# Swapping residues in a nanobody against XamI

The target is the XamI restriction endonuclease from Actinomycetes.

Target sequence: MLGSRKADIVVGLWDDRVLAIECKVSNSKVNSVKRIKNDAAVKARSWIQEFGTQLIVPAAVISGVFHPPNLLSAQADGLTIWWAHDLDQMVDWIRRTGG

Starting nanobody, numbered sequentially along the chain: QVQLQESGGGLVQAGGSLRLSCAASGGTSSIFIMAWFRQAPGKAREFAAGIARNGRFTDYEDSVKGRFTISRDNAKNTMYLQMNSLKPEDTAVYYCAANRRLDIVIIGDPDSWAYWGKGTQVTVSS

This is the structural model for those sequences.
């Protein structure tokens, strides 16, 4: 059911983009490669190629242990990343899409 | 109060086509995500296809991808599901679902969807 191209969570933004959120938990640096680089970032590249950045914001909310270069690589692929312990930043970001 | 009304269900032979409609009324300007769920006899209600307000972001369950096409006409507040190459396995009650802008929607979880229609029966005979 949760295939590589299917969003777990979506939010409709004020500017009509779709915020497509993946929730990822990792307990090791090795697992972070699978959770972020091989899954969430691949989905982000695919969605951006299919829909364009004007229609979709691919994102991940992460918790646990992640290797920083994997996060930076995913961000370069167009993935917006928020930490589960700091979701106020996500709420503020969402509010700013209303102008 | 948002209200959803499905239509277009019926009996069709395998290989045939049907087009479902879901008309939305009552406070529709805030509706952002709409979807079709289906429930086969004895099974859980499951996501089939979804579409965002922009009409271009779409999502399909693997079993219907390539056969079903979701679309929407915001001027008419109506969503459509074009179902082609129908199989007996597609037999189900099809439900329209919707959420408002800024609602958090877990796509595959029926409980996260705020508004539901009453459903329309699709029966595909072999």
């Amino acid at each position: 059911m949760l295939g590589s191209r299917k969003a777990d969570i979506v939010v409709g933004l004020w500017d009509d983009r779709v915020l497509a959120i993946e929730c990822k938990v990792s307990n090791s640096k090795v697992n972070s490669v699978k959770r972020i680089k091989n899954d969430a970032a691949v989905k982000a590249r695919s969605w951006i190629q299919e829909f364009g950045t004007q229609l979709i914001v691919p994102a991940a909310v992460i918790s646990g242990v992640f290797h920083p270069p994997n996060l930076l690589s995913a961000q370069a692929d167009g993935l917006t990343i928020w930490w589960a312990h700091d979701l106020d930043q996500m709420v503020d970001w969402i509010r700013r899409t209303g102008g | 109060q948002v209200q959803l009304q499905e239509s277009g269900g019926g009996l069709v032979q395998a290989g045939g086509s049907l087009r479902l409609s879901c008309a939305a009324s009552g406070g529709t300007s805030s509706i952002f995500i709409m979807a079709w769920f289906r429930q086969a006899p004895g099974k859980a209600r499951e996501f089939a296809a979804g579409i965002a307000r922009n009409g271009r972001f779409t999502d399909y369950e693997d079993s219907v991808k390539g056969r079903f096409t979701i679309s929407r006409d915001n001027a008419k507040n109506t969503m459509y599901l074009q179902m082609n190459s129908l199989k007996p396995e597609d037999t189900a009650v099809y439900y329209c679902a919707a959420n408002r802008r800024l609602d958090i929607v877990i796509i595959g979880d029926p409980d996260s969807w705020a508004y539901w229609g009453k459903g329309t029966q699709v029966t595909v005979s072999s």

Every structure here is a prediction, and every change in binding is a computer model's judgement of it, not a measurement.

## Step 1: A52L + R101F + L102Q + I104G

Problem: How do one CDR2 swap and three CDR3 swaps compare with the starting design, our first template?

Solution: The variant scores far below it and is dropped. In the template, binder Arg101 forms a salt bridge with target Asp16, while binder Leu102 lies against target Trp14. Phenylalanine cannot supply that charge and glutamine is more polar than leucine, but without a reliable modelled complex the cause stays open.

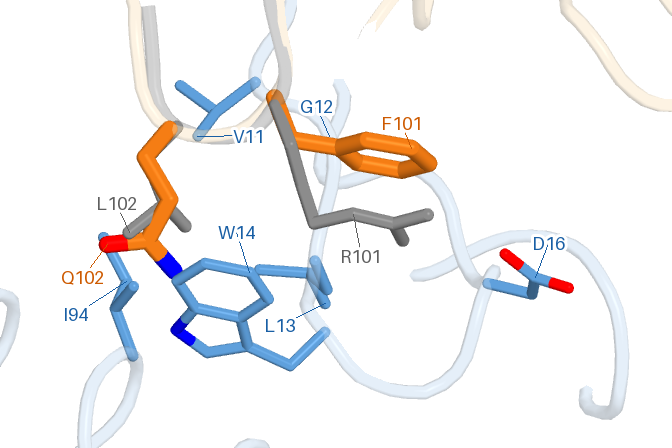
R101F + L102Q near target Leu13, Trp14 and Asp16, with old side chains gray, new ones orange and target residues blue. Dashes in these pictures mark polar contacts in a single prediction; the discussion ignores those that don't recur across predictions.

## Step 2: F32L + N54V + R101F + L102V

Problem: What do hydrophobic swaps across all three CDRs do?

Solution: Predicted binding is far weaker, so the template stays. No trustworthy pose emerges. The swaps remove binder Phe32's ring, which covers target Gly12, Asp16 and Val18. R101F recurs, making it a suspect, though it is not tested alone.

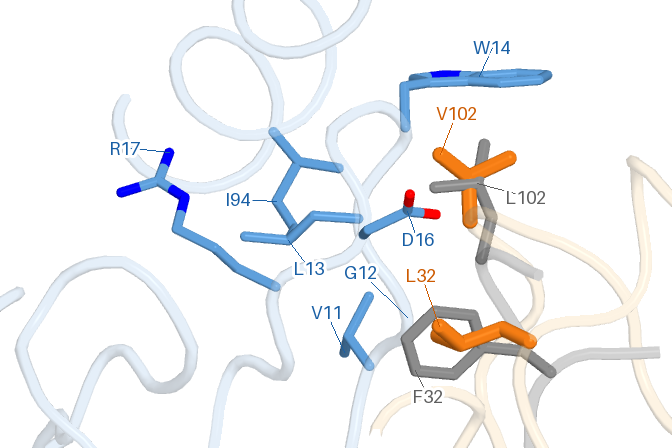
F32L + L102V near target Gly12, Trp14 and Asp16.

## Step 3: D59S

Problem: Does removing an acid from CDR2 matter?

Solution: The design scores level with the template and is not kept. Binder Asp59 only grazes target Arg5, Lys6 and Ala7, suggesting that its charge contributes little. Serine instead hydrogen-bonds to the backbone of target Met1, without net benefit.

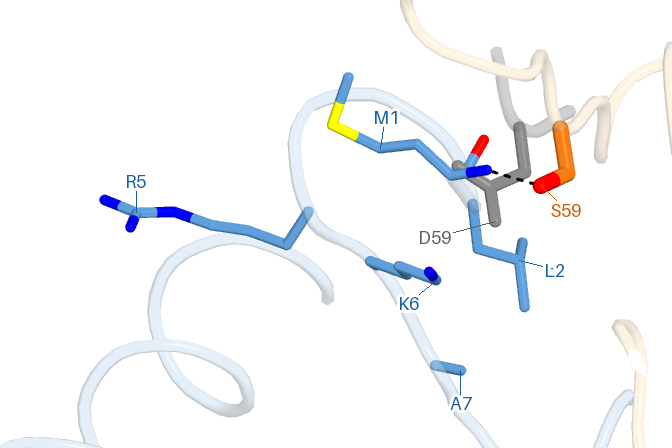
D59S near target Met1, Arg5 and Lys6.

## Step 4: R101K

Problem: What happens when lysine replaces arginine in CDR3?

Solution: Predicted binding is essentially unchanged, and Arg101 stays. Binder Lys101 preserves the salt bridge to target Asp16 and hydrogen-bonds to the backbone of Trp14 instead of Leu13. Arginine's particular shape seems dispensable.

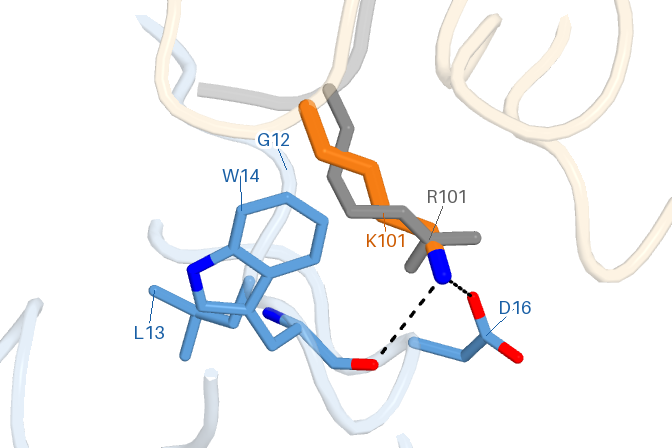
R101K near target Leu13, Trp14 and Asp16.

## Step 5: N54I

Problem: How does a hydrophobic side chain fare at this CDR2 position?

Solution: It makes no clear difference in silico and is set aside. Both asparagine and isoleucine rest against target Leu55. Nearby, binder Arg56 trades Leu55 for target Phe51, so the loop seems to rearrange its contacts without improving them.

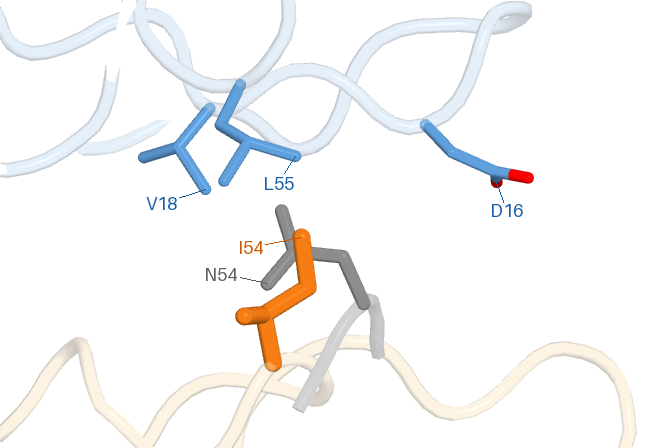
N54I near target Asp16, Val18 and Leu55.

## Step 6: F57M + V105K + I106H + I107H

Problem: What follows from methionine in CDR2 and three polar residues in CDR3?

Solution: The swaps are predicted to impair binding, and the template stands. Binder Met57 retains phenylalanine's hydrophobic partners and adds target Leu2 and Leu55. In CDR3, however, Lys105 and His107 lose close packing with target Val10, and position 107 loses its backbone hydrogen bond to target Asp8. Weaker pairing with this target strand is a plausible cause.

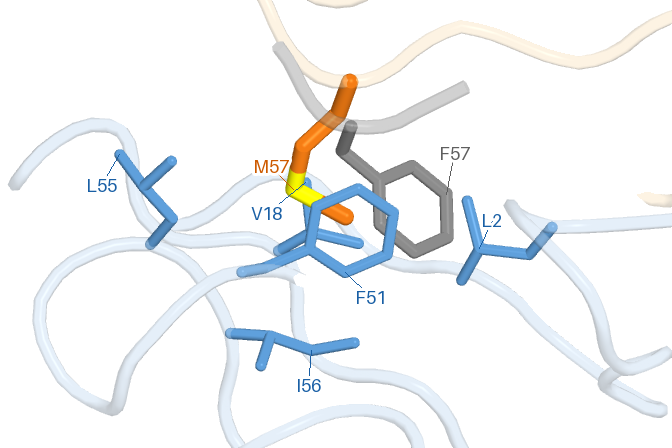
F57M near target Val18, Phe51, Leu55 and Ile56.

## Step 7: N54S + D59N + L102I + I106S

Problem: How do these modest swaps in CDR2 and CDR3 add up?

Solution: They score about the same as the template, which remains. Binder Ile102 keeps the backbone bond to target Gly12 and extends its packing to Leu13 and Ile94, while binder Ser54 loosens contact with target Leu55. These effects may cancel. Positions 59 and 106 stay peripheral.

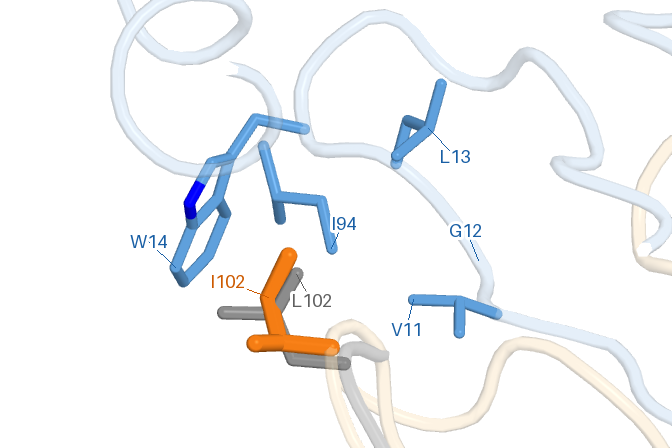
L102I near target Gly12, Leu13, Trp14 and Ile94.

## Step 8: V105T

Problem: What does exchanging a methyl for a hydroxyl do in CDR3?

Solution: The variant is predicted to bind more tightly and becomes the template. Like valine, binder Thr105 lies against target Val10 and pairs with its backbone. Both are small, beta-branched residues suited to an extended strand. The contacts do not explain the gain; binder Ile33 and Arg101 even lose some.

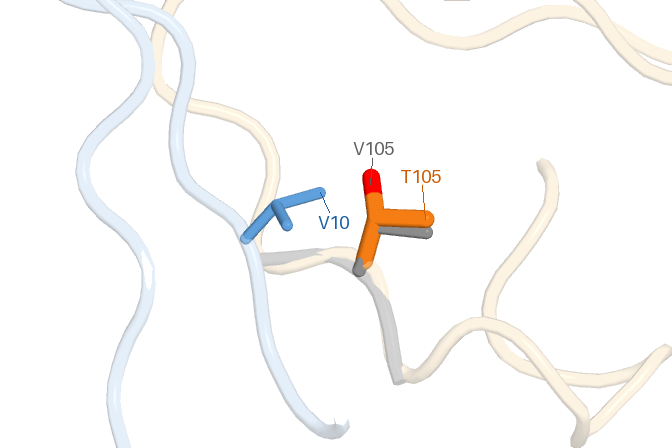
V105T beside target Val10.

## Step 9: A52S

Problem: What does adding a hydroxyl do in CDR2?

Solution: This design underperforms the template in silico, so Ala52 stays. The binder's alanine brushes target Val18, whereas serine makes no lasting contact. A hydroxyl may be poorly accommodated beside this hydrophobic residue.

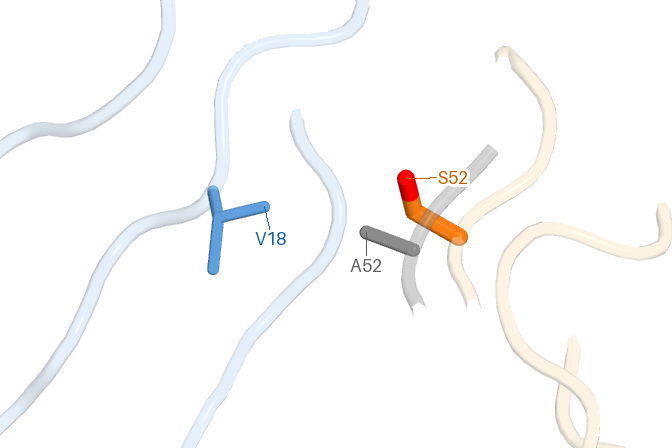
A52S beside target Val18.

## Step 10: T58V + I104F + T105R + I107L

Problem: How does the binder respond to valine in CDR2 and a reshaped CDR3?

Solution: It scores far below the template and is discarded. Binder Thr105 and Ile107 normally pair with the backbone of target Val10 and Asp8. Replacing three beta-branched CDR3 residues could disrupt that pairing, but the predicted complex is too uncertain to tell.

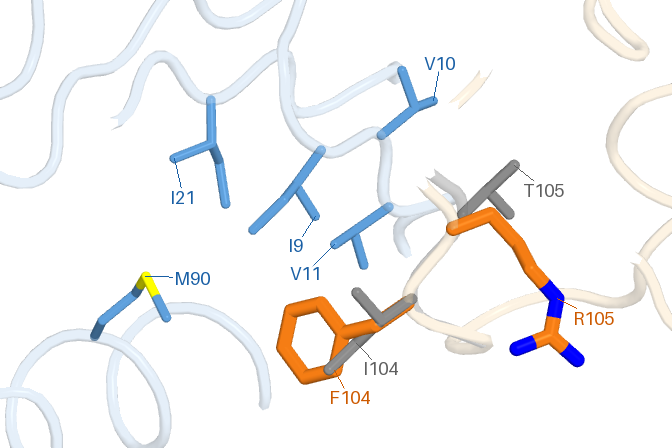
I104F + T105R near target Ile9, Val10 and Val11.

## Step 11: R56A + L102G + D103E + G108R

Problem: What comes of shrinking two side chains and enlarging two others?

Solution: The combination outperforms the template in silico, and all four swaps carry forward. Where binder Arg56 leaned on target Leu55, alanine nestles against both Phe51 and Leu55, with its backbone hydrogen-bonded to Trp47. Losing a long, charged side chain may let CDR2 settle onto this hydrophobic patch.

Binder Gly102 gives up target Trp14 but keeps the backbone bond to Gly12, and Glu103 remains marginal. Binder Arg108 gains a hydrogen bond to the backbone of target Ala7, despite approaching the positive Lys6. No swap can be credited individually.

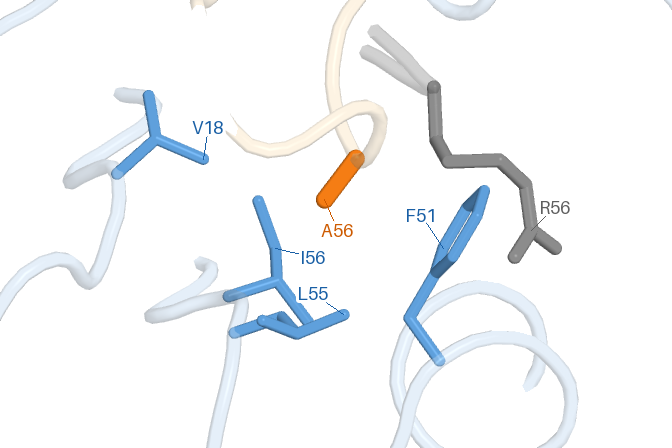
R56A near target Phe51 and Leu55, with the old binder laid onto the new pose.

## Step 12: G55M + T58L + G102E + R108V

Problem: What if two glycines gain side chains while positions 58 and 108 turn hydrophobic?

Solution: Binding is predicted to be weaker, leaving the template in place. Binder Glu102 gains a salt bridge to target Arg95 and contact with Trp14 and Ile94, while Met55 stays peripheral. But binder positions 58, 108 and 56 lose their hydrogen bonds to target Arg5, Ala7 and Trp47, respectively. Those losses may outweigh the new charge pair.

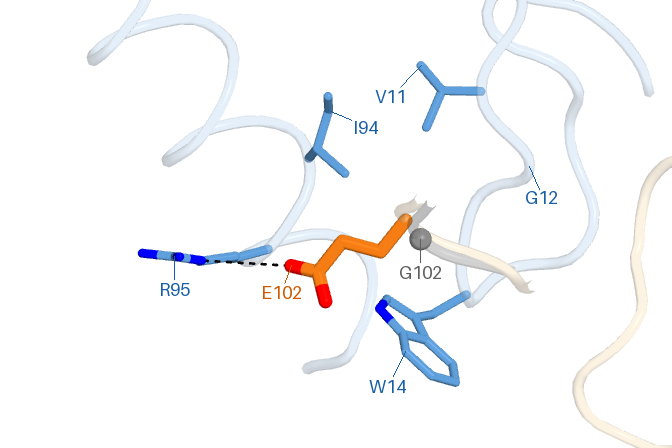
G102E near target Trp14, Ile94 and Arg95.

## Step 13: F32W + N54V + A56F + R101I

Problem: How do larger aromatics and two branched hydrophobic residues fare?

Solution: The predicted result is about even, and the template is retained. Binder Trp32 shifts toward target Val10 and Val11, Phe56 reaches target Leu2 and Val18, and Val54 loses asparagine's hydrogen bonds. Binder Ile101 lies against target Leu13 and Trp14 with no salt bridge, so that bridge appears replaceable, at least alongside this new packing.

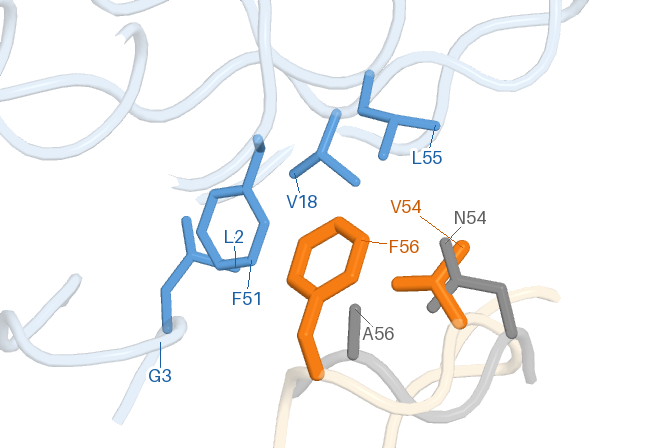
A56F + N54V near target Leu2, Val18, Phe51 and Leu55, with the old binder laid onto the new pose.

## Step 14: F32N + N54V + F57Q + I104Y

Problem: What happens when two phenylalanines become amides, alongside valine at 54 and tyrosine at 104?

Solution: The set is predicted to impair binding severely and is dropped. The binder shifts on the target. Its Asn32 no longer covers target Gly12 and Val18, and its Gln57 loses target Ala7, Val10 and Trp47. Binder Tyr104 keeps isoleucine's partners, target Val11 and Ile94. Removing both rings from a hydrophobic surface is a likely explanation.

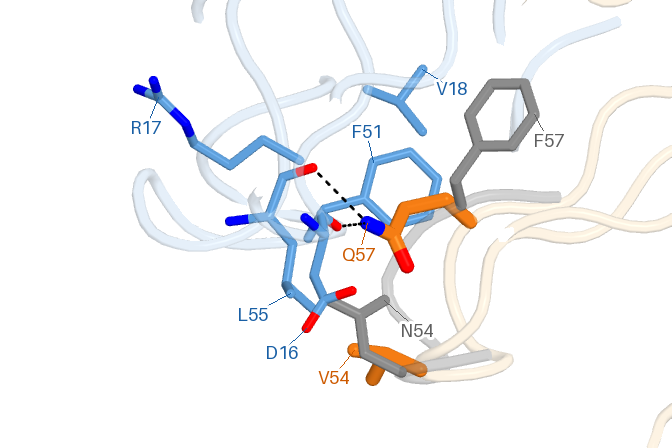
F57Q + N54V near target Asp16, Val18 and Leu55, with the old binder laid onto the new pose.

## Step 15: I33N + G55N + T58I + I106T

Problem: What do three polar swaps and an isoleucine at 58 achieve?

Solution: The design scores above the template and replaces it. The swapped positions keep much the same contacts: binder Asn33 still meets target Val10, Ile58 still pairs with the backbone of target Arg5, and Asn55 and Thr106 stay at the fringe. New packing appears elsewhere, from binder Tyr60, Thr105 and Ile107 onto target Met1, Val10 and Ala7, respectively. The group may help indirectly by seating the loops better.

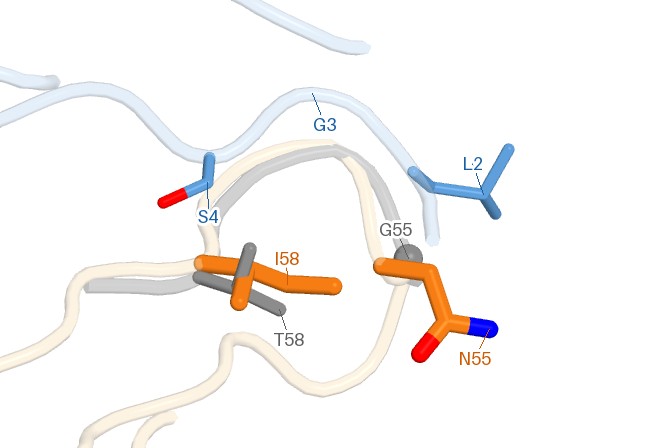
T58I + G55N near target Leu2, Gly3 and Ser4.

## Step 16: N54P + T105S + T106D + I107Y

Problem: How does proline in CDR2 combine with three consecutive CDR3 swaps?

Solution: Predicted binding is much weaker, so the template holds. Binder Pro54 cannot donate asparagine's hydrogen bonds to the backbone of target Asp16 and Leu55. Binder Ser105 loses side-chain contact with target Val10, and Tyr107 loses the backbone bond to Asp8. Although binder Asp106 now touches target Ile9, both loops seem less well anchored.

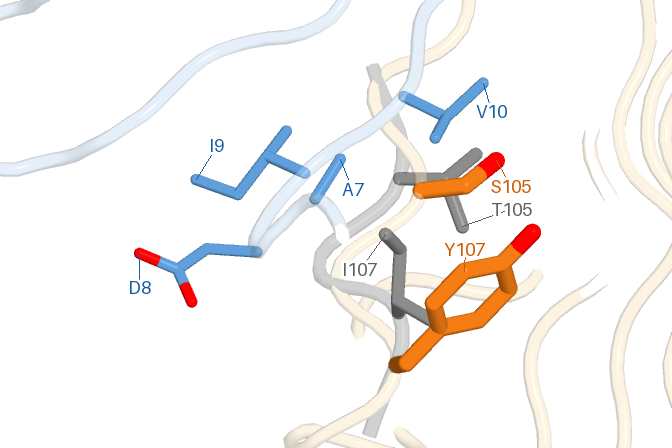
I107Y + T105S along target Ala7, Asp8, Ile9 and Val10.

## Step 17: N54A + A56D + R101K + I107L

Problem: What do two conservative CDR3 swaps do together with alanine and aspartate in CDR2?

Solution: The variant underperforms in silico and is not adopted. Binder Lys101 keeps the bridge to target Asp16, as in step 4, so suspicion falls elsewhere. Binder Ala54 loses contact, Asp56 brings charge to the edge of hydrophobic target Phe51, and Leu107 retains target Val10 but loses the pairing with Asp8.

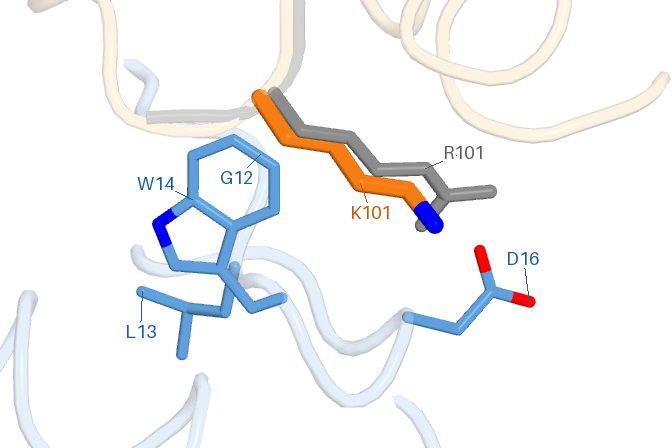
R101K near target Gly12, Trp14 and Asp16.

## Step 18: T105I

Problem: How does a larger beta-branched residue compare with threonine in CDR3?

Solution: It scores below the template, and Thr105 stays. Isoleucine keeps both the backbone bond and packing with target Val10, yet binder Asn33, Tyr60 and Ile107 lose contacts. Extra bulk may unsettle the neighbours. With step 8, this suggests a preference for a compact, partly polar side chain.

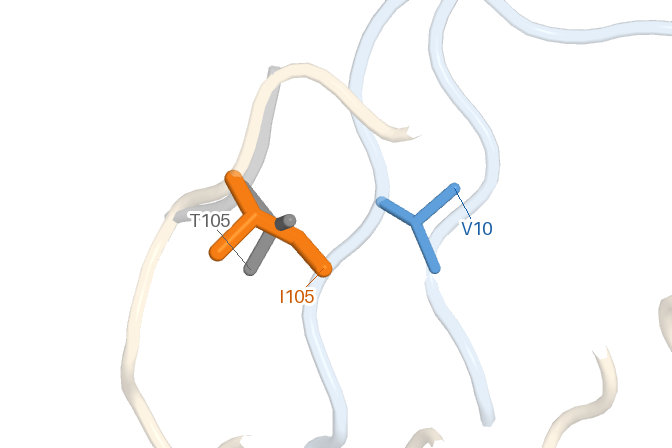
T105I beside target Val10.

## The resulting design

The best design comes from step 15 and carries I33N + G55N + R56A + T58I + L102G + D103E + V105T + I106T + G108R. It scores far above the start, with a confidently predicted interface.

Final sequence: QVQLQESGGGLVQAGGSLRLSCAASGGTSSIFNMAWFRQAPGKAREFAAGIARNNAFIDYEDSVKGRFTISRDNAKNTMYLQMNSLKPEDTAVYYCAANRRGEITTIRDPDSWAYWGKGTQVTVSS

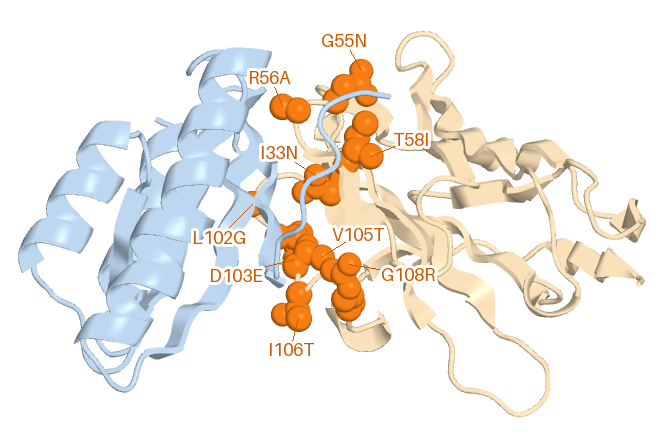
The whole final complex, with the target pale blue, the binder pale orange and side chains that differ from the start as orange spheres.

## What this target wants from a binder

The predictions favor a CDR3 that runs along the target strand, with binder positions 102, 105 and 107 bonding to the backbone of target Gly12, Val10 and Asp8. Threonine beats both valine and isoleucine at 105. Isoleucine looks safest at 104 and 107, although replacements there fail only in combination. Position 102 needs no side chain, and arginine or lysine at 101 can pair with target Asp16.

They also favor hydrophobic cover for target Val10, Val18, Trp47, Phe51 and Leu55, supplied by aromatic binder residues at 32 and 57, alanine at 52 and an uncharged residue at 56. Binder Asn54 and Ile58 add hydrogen bonds to the target backbone, though position 54 accepts some substitutes.

The modelled results argue against serine at 52, isoleucine at 105 and, less directly, stripping both aromatic rings or trading backbone pairing for a new salt bridge.